# An antibody Fv against a Spirodela cystatin

The surface covered by this antibody Fv was mostly β-strand, with aromatic and aliphatic side chains lying among charged ones and a helix and loop at one edge. It belonged to a cystatin domain-containing protein from Spirodela intermedia.

Target sequence: MRTQLPSILLLLAVLSAVAFQSHATKGYPTPGWNRIKKVEDYHVQSIARFAVAEHNRQTGDKLEYVRIYRGYVDGQYYRLFIQATDQVKARKYEAVVFEKLWDKVRELVYFRSSS

Starting Fv: VH: EVQLQQSGPELVKPGASVKMSCKASGYSFTKQLMHWVKQKPGQGLEWIGYILPGINLIKYNEKFKGKATLTSDKSSSTAYMELSSLTSEDSAVYYCARGNNLDYWGQGTLVTVSA VL: DIVMTQSPATLSVTPGDRVSLSCRASQSIGKSLHWYRQKSHESPRLLIKYASTLMSGIPSRFSGSGSGSDFTLSINSVEPEDVGVYYCQNGYDDPLTFGSGTKLEIK

The predicted pose of the binder on its target:
Amino acid sequence: MRTQLPSILLLLAVLSAVAFQSHATKGYPTPGWNRIKKVEDYHVQSIARFAVAEHNRQTGDKLEYVRIYRGYVDGQYYRLFIQATDQVKARKYEAVVFEKLWDKVRELVYFRSSS
Amino acid sequence: EVQLQQSGPELVKPGASVKMSCKASGYSFTKQLMHWVKQKPGQGLEWIGYILPGINLIKYNEKFKGKATLTSDKSSSTAYMELSSLTSEDSAVYYCARGNNLDYWGQGTLVTVSA
Amino acid sequence: DIVMTQSPATLSVTPGDRVSLSCRASQSIGKSLHWYRQKSHESPRLLIKYASTLMSGIPSRFSGSGSGSDFTLSINSVEPEDVGVYYCQNGYDDPLTFGSGTKLEIK
């Protein structure tokens, strides 16, 4: 499911996060995930909330977002480790989201348990 | 319109390696997972792992770590799997399948390991 | 690893029969359960995703139900083209795992 976002504000937030987090991988040919230092950033939080909402829409689950405990960015991809609750138990998940800022598009690549 | 075209059958000797390909068309190759699945003759399906092309995010079934190596080439929209140190237990059909839900499958690559 | 147990192993039916195929997960997987059919000498084909969502192009006689650890694939009125092996698959946690399959055949 795609979500449209205000282009100017989104562009500024993403450029800040990407510039701050962009670094090469360490000495062998693997993709370079850059750790997100400020997971509390509004944009990053909105991506996590999107991941949970889109998962719920696709599956029929009724998870509620709790928090991000770790996150990474590589280009247009966010890899977020999040906690969400089913009203019985909070569990840990890994979500990867693709975001194309210019087109105001987000897509959930996957959402899986991270035990 | 989505198509996954796999490389042809392989007849190989024990101890050798084989590298097979899965060429994707009809969708954005870098935005979808590519899975690999093993099926021994007359048996069920066994998940090997996946790669998210473009950023080379890779996950293996622990059972196949050291046996299978997943790679991809964005410019040719092709995913690869290499199997090393082949034994008769590796004789199987190997499928590529795309997406979080494995919604499209290649036609399979038959690998036969014979002395 | 989440073990997926399918029953029965083989189901022999007459065209027109209503059939149900069972799949049980060794732990709760919510609705992250997918069903595939593999016809002889073909690749598997996704029929139902997330326990109950029918894929485009799959006949409406197919349906899926269940949540948590117990799941069912139903075919309201079996047709000869439905023969093949049906697999359920855990999509909740890595490693992704498949059941051993139910072979559906026509008497």

Every structure and every effect on binding described here came from computation, not experiment. Binder residues carry HC (heavy chain) or LC (light chain), and residues without either label belong to the target. Numbering is sequential along each chain and follows no antibody scheme. Each variant was made from and compared with the reference, the best design up to that point.

## HC K31->R

HC K31, in CDR-H1, lay against F98 and formed a salt bridge with E107. The arginine form was predicted to perform better than the starting design and became the reference. It kept both contacts and also approached the like-charged K100. The contacts did not explain the gain, although arginine's broad guanidinium group may have suited the ring and carboxylate better.

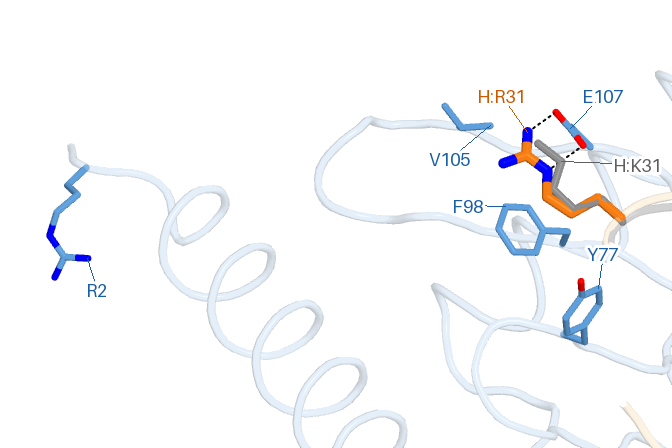
HC K31->R with target F98 and E107; close-ups show the old side chain in gray, the new in orange and target residues in blue. The close-ups each come from a single predicted structure, whose polar contacts are dashed; the text follows the consensus of the predictions, so the two can differ.

## LC G30->L

LC G30, in CDR-L1, only grazed the loop residue D61. The computed outcome of leucine was an improvement, and it was carried forward. Leucine packed against D61, while hydrogen bonds appeared from the LC K31 backbone to D61 and from LC Y92 to Y93. Replacing a flexible glycine may have steadied the binder's loop.

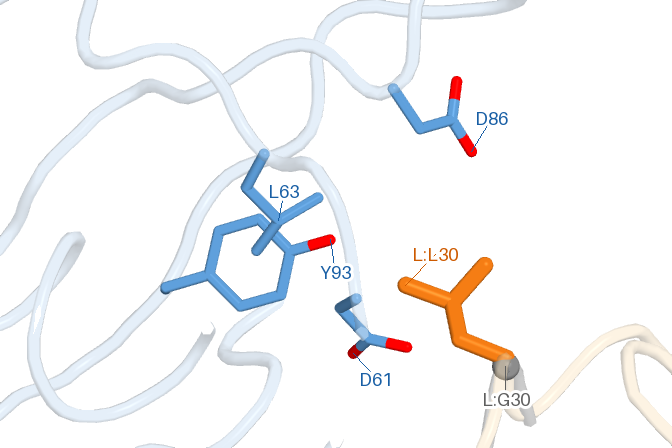
LC G30->L with target D61, L63, D86 and Y93.

## HC N100->W

HC N100, in CDR-H3, rested on Y110 and hydrogen-bonded to R112. The tryptophan variant was expected to associate less readily than the reference and was dropped. The indole touched both residues but lacked the hydrogen bond, a likely cost. Among other shifts, LC D93 gained a hydrogen bond to S115, while HC K59 lost its salt bridge with E94 and neared the like-charged R112.

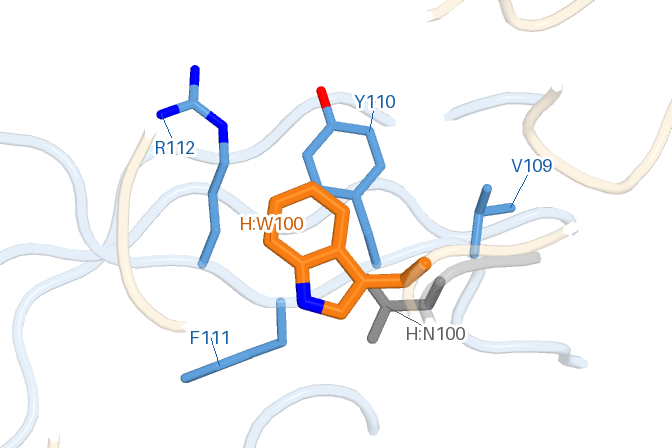
HC N100->W with target Y110 and R112.

## HC I55->V

HC I55, in CDR-H2, sat against W33, D74 and Y77. In the model, the valine form outperformed the reference and replaced it. Valine kept the same partners, while HC N56 gained a backbone hydrogen bond to W33 and HC L57 lost contact with that ring. The shorter side chain perhaps let the loop settle more favorably.

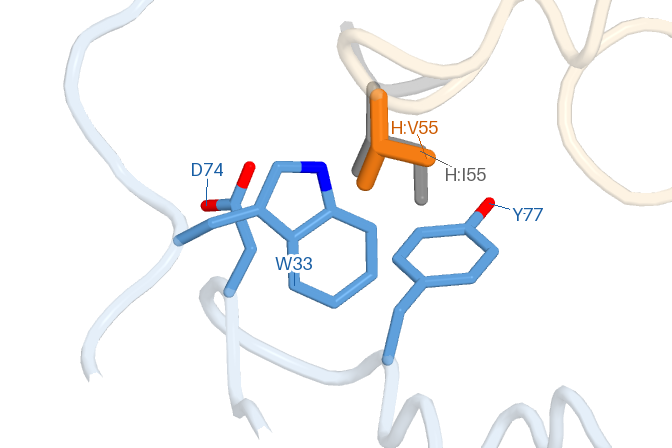
HC I55->V with target W33, D74 and Y77.

## LC T53->S

LC T53, in CDR-L2, just brushed Q58 on the target's helix. Serine brought no change in predicted engagement, so threonine stayed. The smaller residue made no lasting contact, suggesting that the original touch had contributed little.

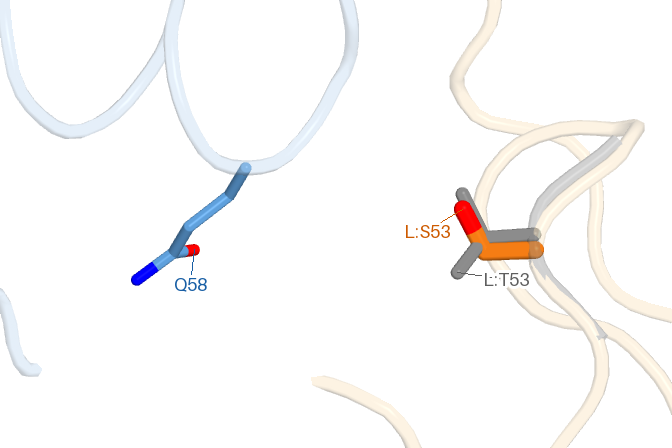
LC T53->S with target Q58.

## LC Y50->N

LC Y50, in CDR-L2, lay over Q58 and T59 and hydrogen-bonded to Q58. The asparagine variant was modelled to associate about as readily as the reference and was not adopted. Asparagine still touched T59 and bonded to the Q58 backbone, so a small polar group could apparently stand in for the ring.

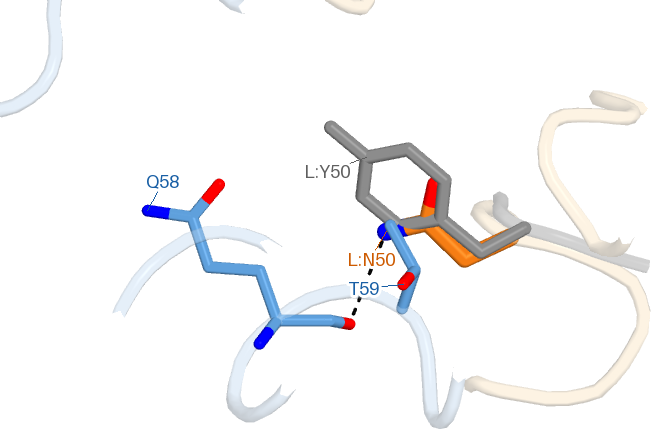
LC Y50->N with target Q58 and T59.

## HC L33->I

HC L33, in CDR-H1, contacted the strand residues V109 and Y110. The isoleucine form was predicted to perform on a par with the reference, and leucine remained. Isoleucine held only Y110, which suggested that the V109 contact was dispensable from this position.

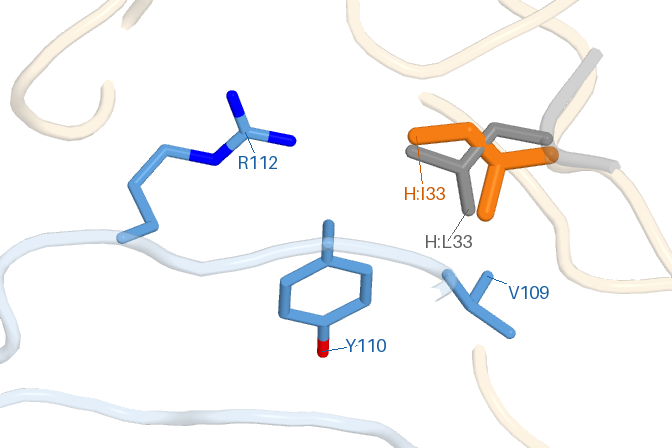
HC L33->I with target V109 and Y110.

## HC L52->I

HC L52, in CDR-H2, nestled against Y77 and V109. The computed outcome of isoleucine was a large loss, and it was discarded. The side chain traded Y77 for V96. Y110 gained hydrogen bonds from HC Y50, HC K59 and LC D94 but lost its packing with HC L57 and HC N100, and the LC Y50 bond to Q58 disappeared. Branching closer to the backbone probably disturbed a fit that the new polar contacts could not replace.

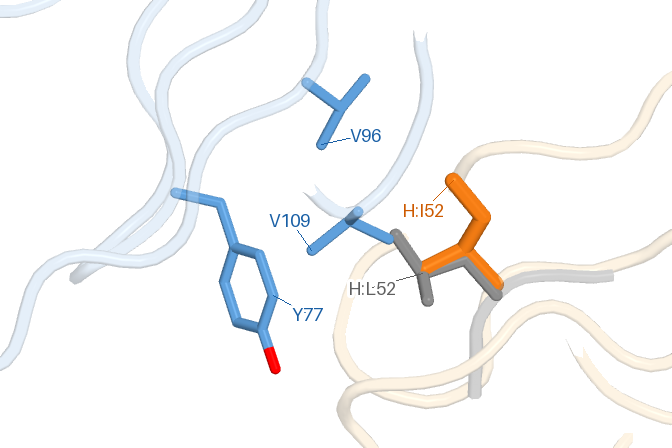
HC L52->I with target Y77, V96 and V109.

## HC L57->I

HC L57, in CDR-H2, leaned on R79 and Y110. The isoleucine variant was expected to associate about as readily as the reference, which stood. Isoleucine kept both partners and added W33 and V96, while HC L33 lost V109. Either aliphatic shape seemed adequate here.

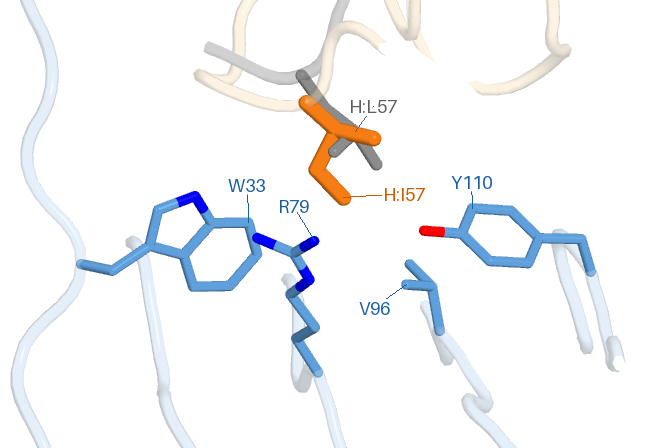
HC L57->I with target W33, R79, V96 and Y110.

## LC L30->F

LC L30 lay against D61 in the reference. The phenylalanine form performed comparably in the model and was not kept. Its ring left D61 for D86 and R91, apparently exchanging one contact patch for another of similar worth.

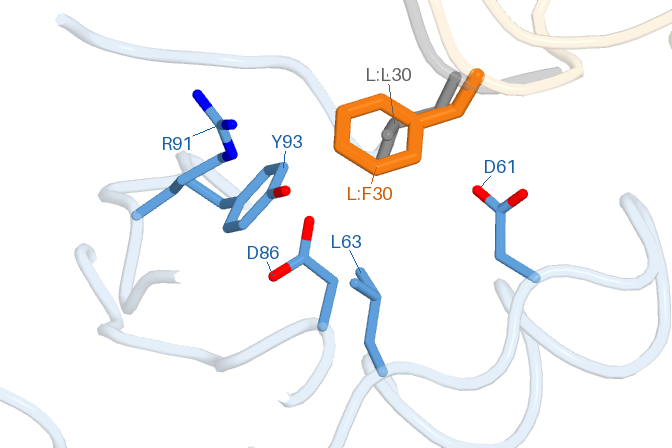
LC L30->F with target D61, D86 and R91.

## LC L30->P

Proline next replaced LC L30 beside D61. Predicted engagement was essentially unchanged, and leucine stayed. Proline scarcely reached D61, the LC Y92 hydrogen bond to Y93 vanished, and HC R31 neared the like-charged K100. Tolerance of these changes suggested that restraining the loop mattered more than any particular contact.

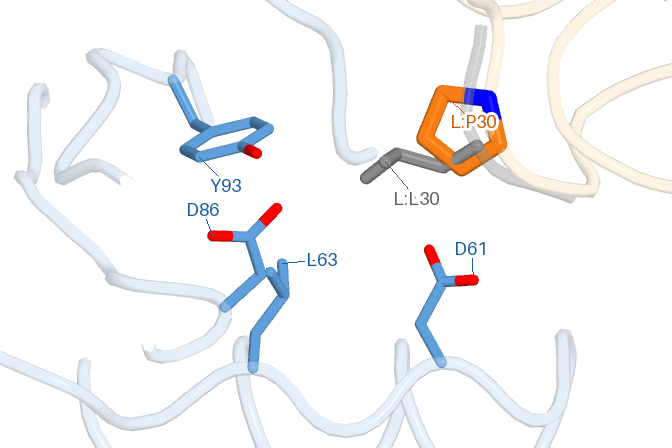
LC L30->P with target D61 and Y93.

## HC G54->A

HC G54, in CDR-H2, made glancing contact with Y77. The alanine variant was computed to associate about as readily as the reference, so glycine remained. The added methyl met Y77, but backbone hydrogen bonds from HC T30 to Y77 and from HC N56 to W33 were lost. These effects may have cancelled.

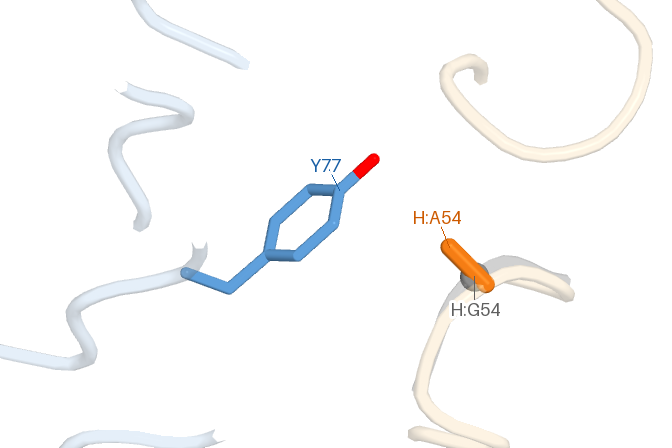
HC G54->A with target Y77.

## HC L57->P

Proline replaced HC L57, which packed against R79 and Y110. This form was predicted to perform worse than the reference and was set aside. Proline only skimmed W33, R79 and Y110, so its compact ring probably lacked the reach to cover this part of the sheet.

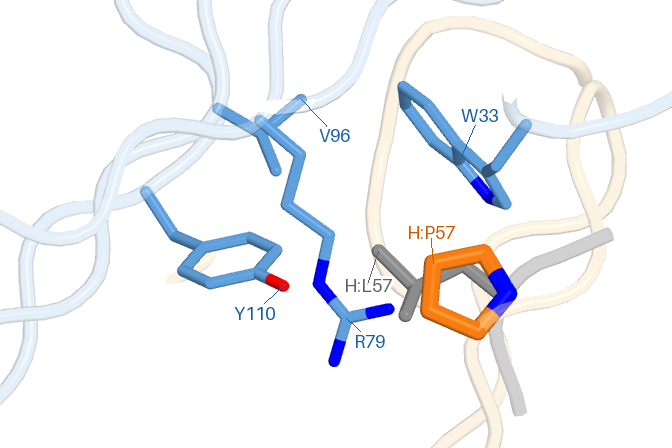
HC L57->P with target W33, R79 and Y110.

## LC L30->W

Tryptophan took the place of LC L30, next to D61. The result for modelled engagement was a loss, and leucine was retained. The indole lay on R91 instead, and the LC Y92 hydrogen bond to Y93 was lost. Neither change alone explained the result, since phenylalanine had also moved to R91 and proline had lost the same bond. Tryptophan may simply have been too bulky.

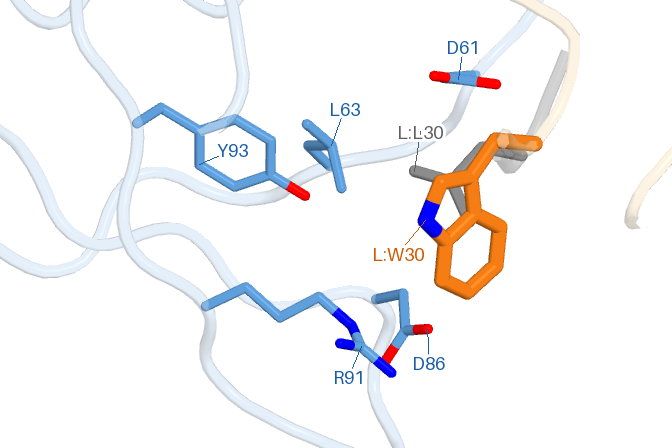
LC L30->W with target D61, R91 and Y93.

## HC N100->F

Phenylalanine replaced HC N100, which touched Y110 and hydrogen-bonded to R112. The variant was expected to associate far less readily than the reference and was rejected. The ring contacted Y110, F111 and R112 but could not form the hydrogen bond. Both aromatic substitutions thus pointed to a need for a small polar residue, though the contacts did not show why this loss was so large.

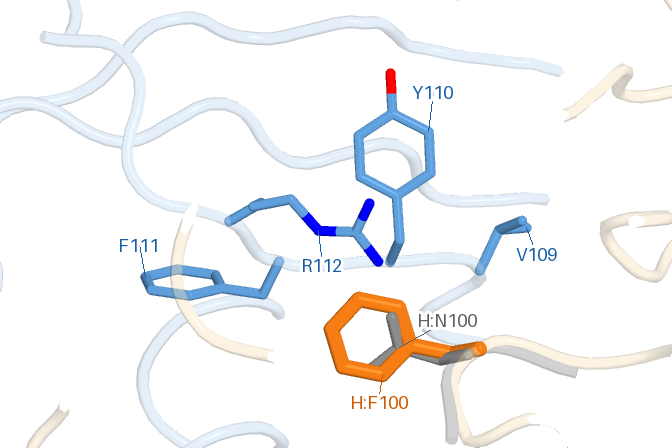
HC N100->F with target Y110, F111 and R112.

## LC L30->M

LC L30, resting on D61, was changed to methionine. This form was computed to perform on a par with the reference and was not taken forward. Methionine made the same contact, consistent with its similar size and nonpolar character.

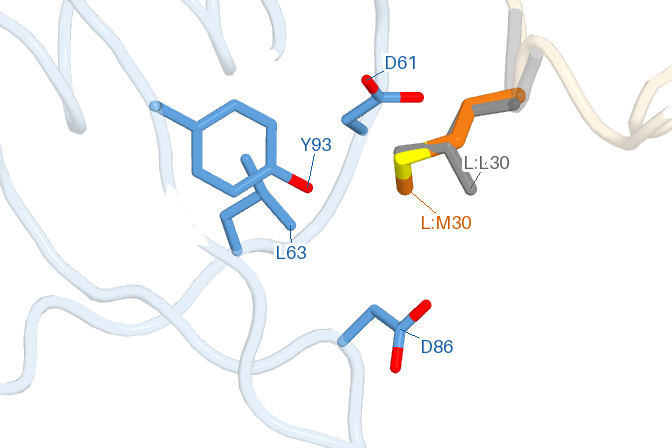
LC L30->M with target D61 and L63.

## HC L57->D

Aspartate introduced a negative charge where HC L57 had met R79 and Y110. The predicted outcome was a loss, so leucine stayed. Aspartate formed a salt bridge with R79 but sat near the like-charged E94, and the binder shifted on the target. HC R31 left F98 and E107 for W33, Y77 and a salt bridge with D74, while HC T30 lost its bond to Y77. Repulsion and lost nonpolar packing probably outweighed the new ion pairs.

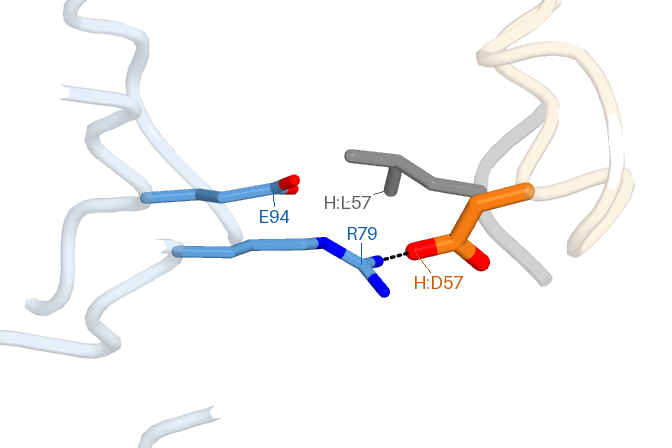
HC L57->D with target R79 and E94, the old binder overlaid on the new pose.

## HC N56->I

HC N56, in CDR-H2, hydrogen-bonded to W33 through its backbone. The isoleucine variant was modelled to associate about as readily as the reference, and asparagine was kept. Isoleucine preserved the bond and added contact with P31, while HC R31 drew near the like-charged K100. The backbone seemed to matter more here than the side chain.

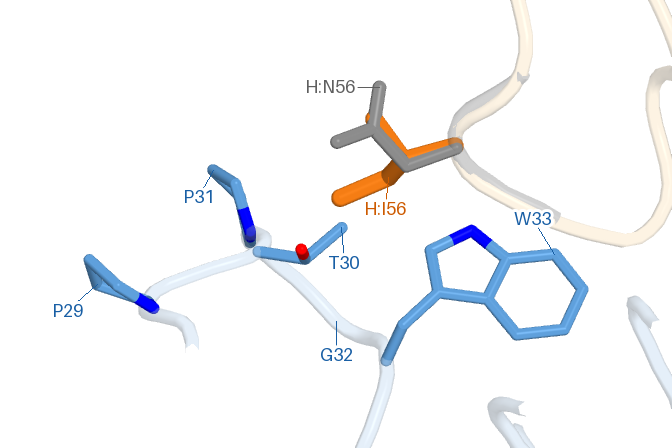
HC N56->I with target P31 and W33.

## The final design

The best design combined HC K31->R, LC G30->L and HC I55->V, and was predicted to bind far better than the starting Fv, with a confidently modelled interface.

Final Fv: VH: EVQLQQSGPELVKPGASVKMSCKASGYSFTRQLMHWVKQKPGQGLEWIGYILPGVNLIKYNEKFKGKATLTSDKSSSTAYMELSSLTSEDSAVYYCARGNNLDYWGQGTLVTVSA VL: DIVMTQSPATLSVTPGDRVSLSCRASQSILKSLHWYRQKSHESPRLLIKYASTLMSGIPSRFSGSGSGSDFTLSINSVEPEDVGVYYCQNGYDDPLTFGSGTKLEIK

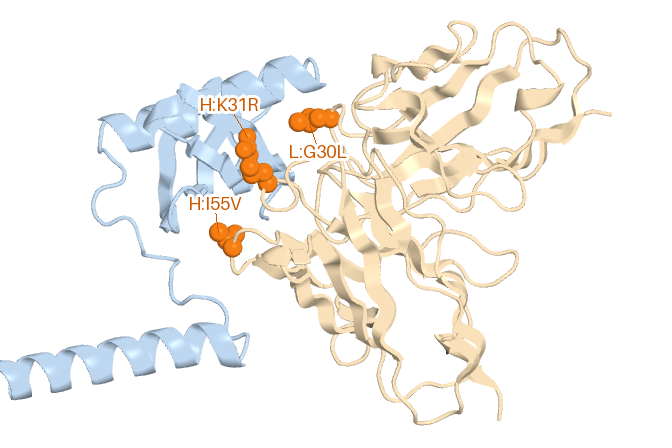
The whole final complex, with the target in pale blue, the binder in pale orange and the side chains of HC R31, HC V55 and LC L30 as orange spheres.

## What this target wanted from a binder

The predictions favored aliphatic side chains over the target's strands: leucine at HC 52 against Y77 and V109, valine at HC 55 against W33, D74 and Y77, and leucine or isoleucine at HC 33 and HC 57 against Y110.

Around that patch they favored arginine at HC 31, beside F98 and E107, and the small polar asparagine at HC 100, bonded to R112. LC 50 accepted tyrosine or asparagine as a partner for Q58. At LC 30, leucine improved on glycine, and methionine, phenylalanine and proline did about as well as leucine. The LC D94 salt bridge with R112 and the LC Y92 backbone bond with S113 also belonged to the modelled interface, but neither position was varied.

The predictions argued most strongly against isoleucine at HC 52 and phenylalanine at HC 100, and also against tryptophan at HC 100 or LC 30 and proline or aspartate at HC 57. They favored preserving close nonpolar fit and the hydrogen bond to R112 over adding new contacts at their expense.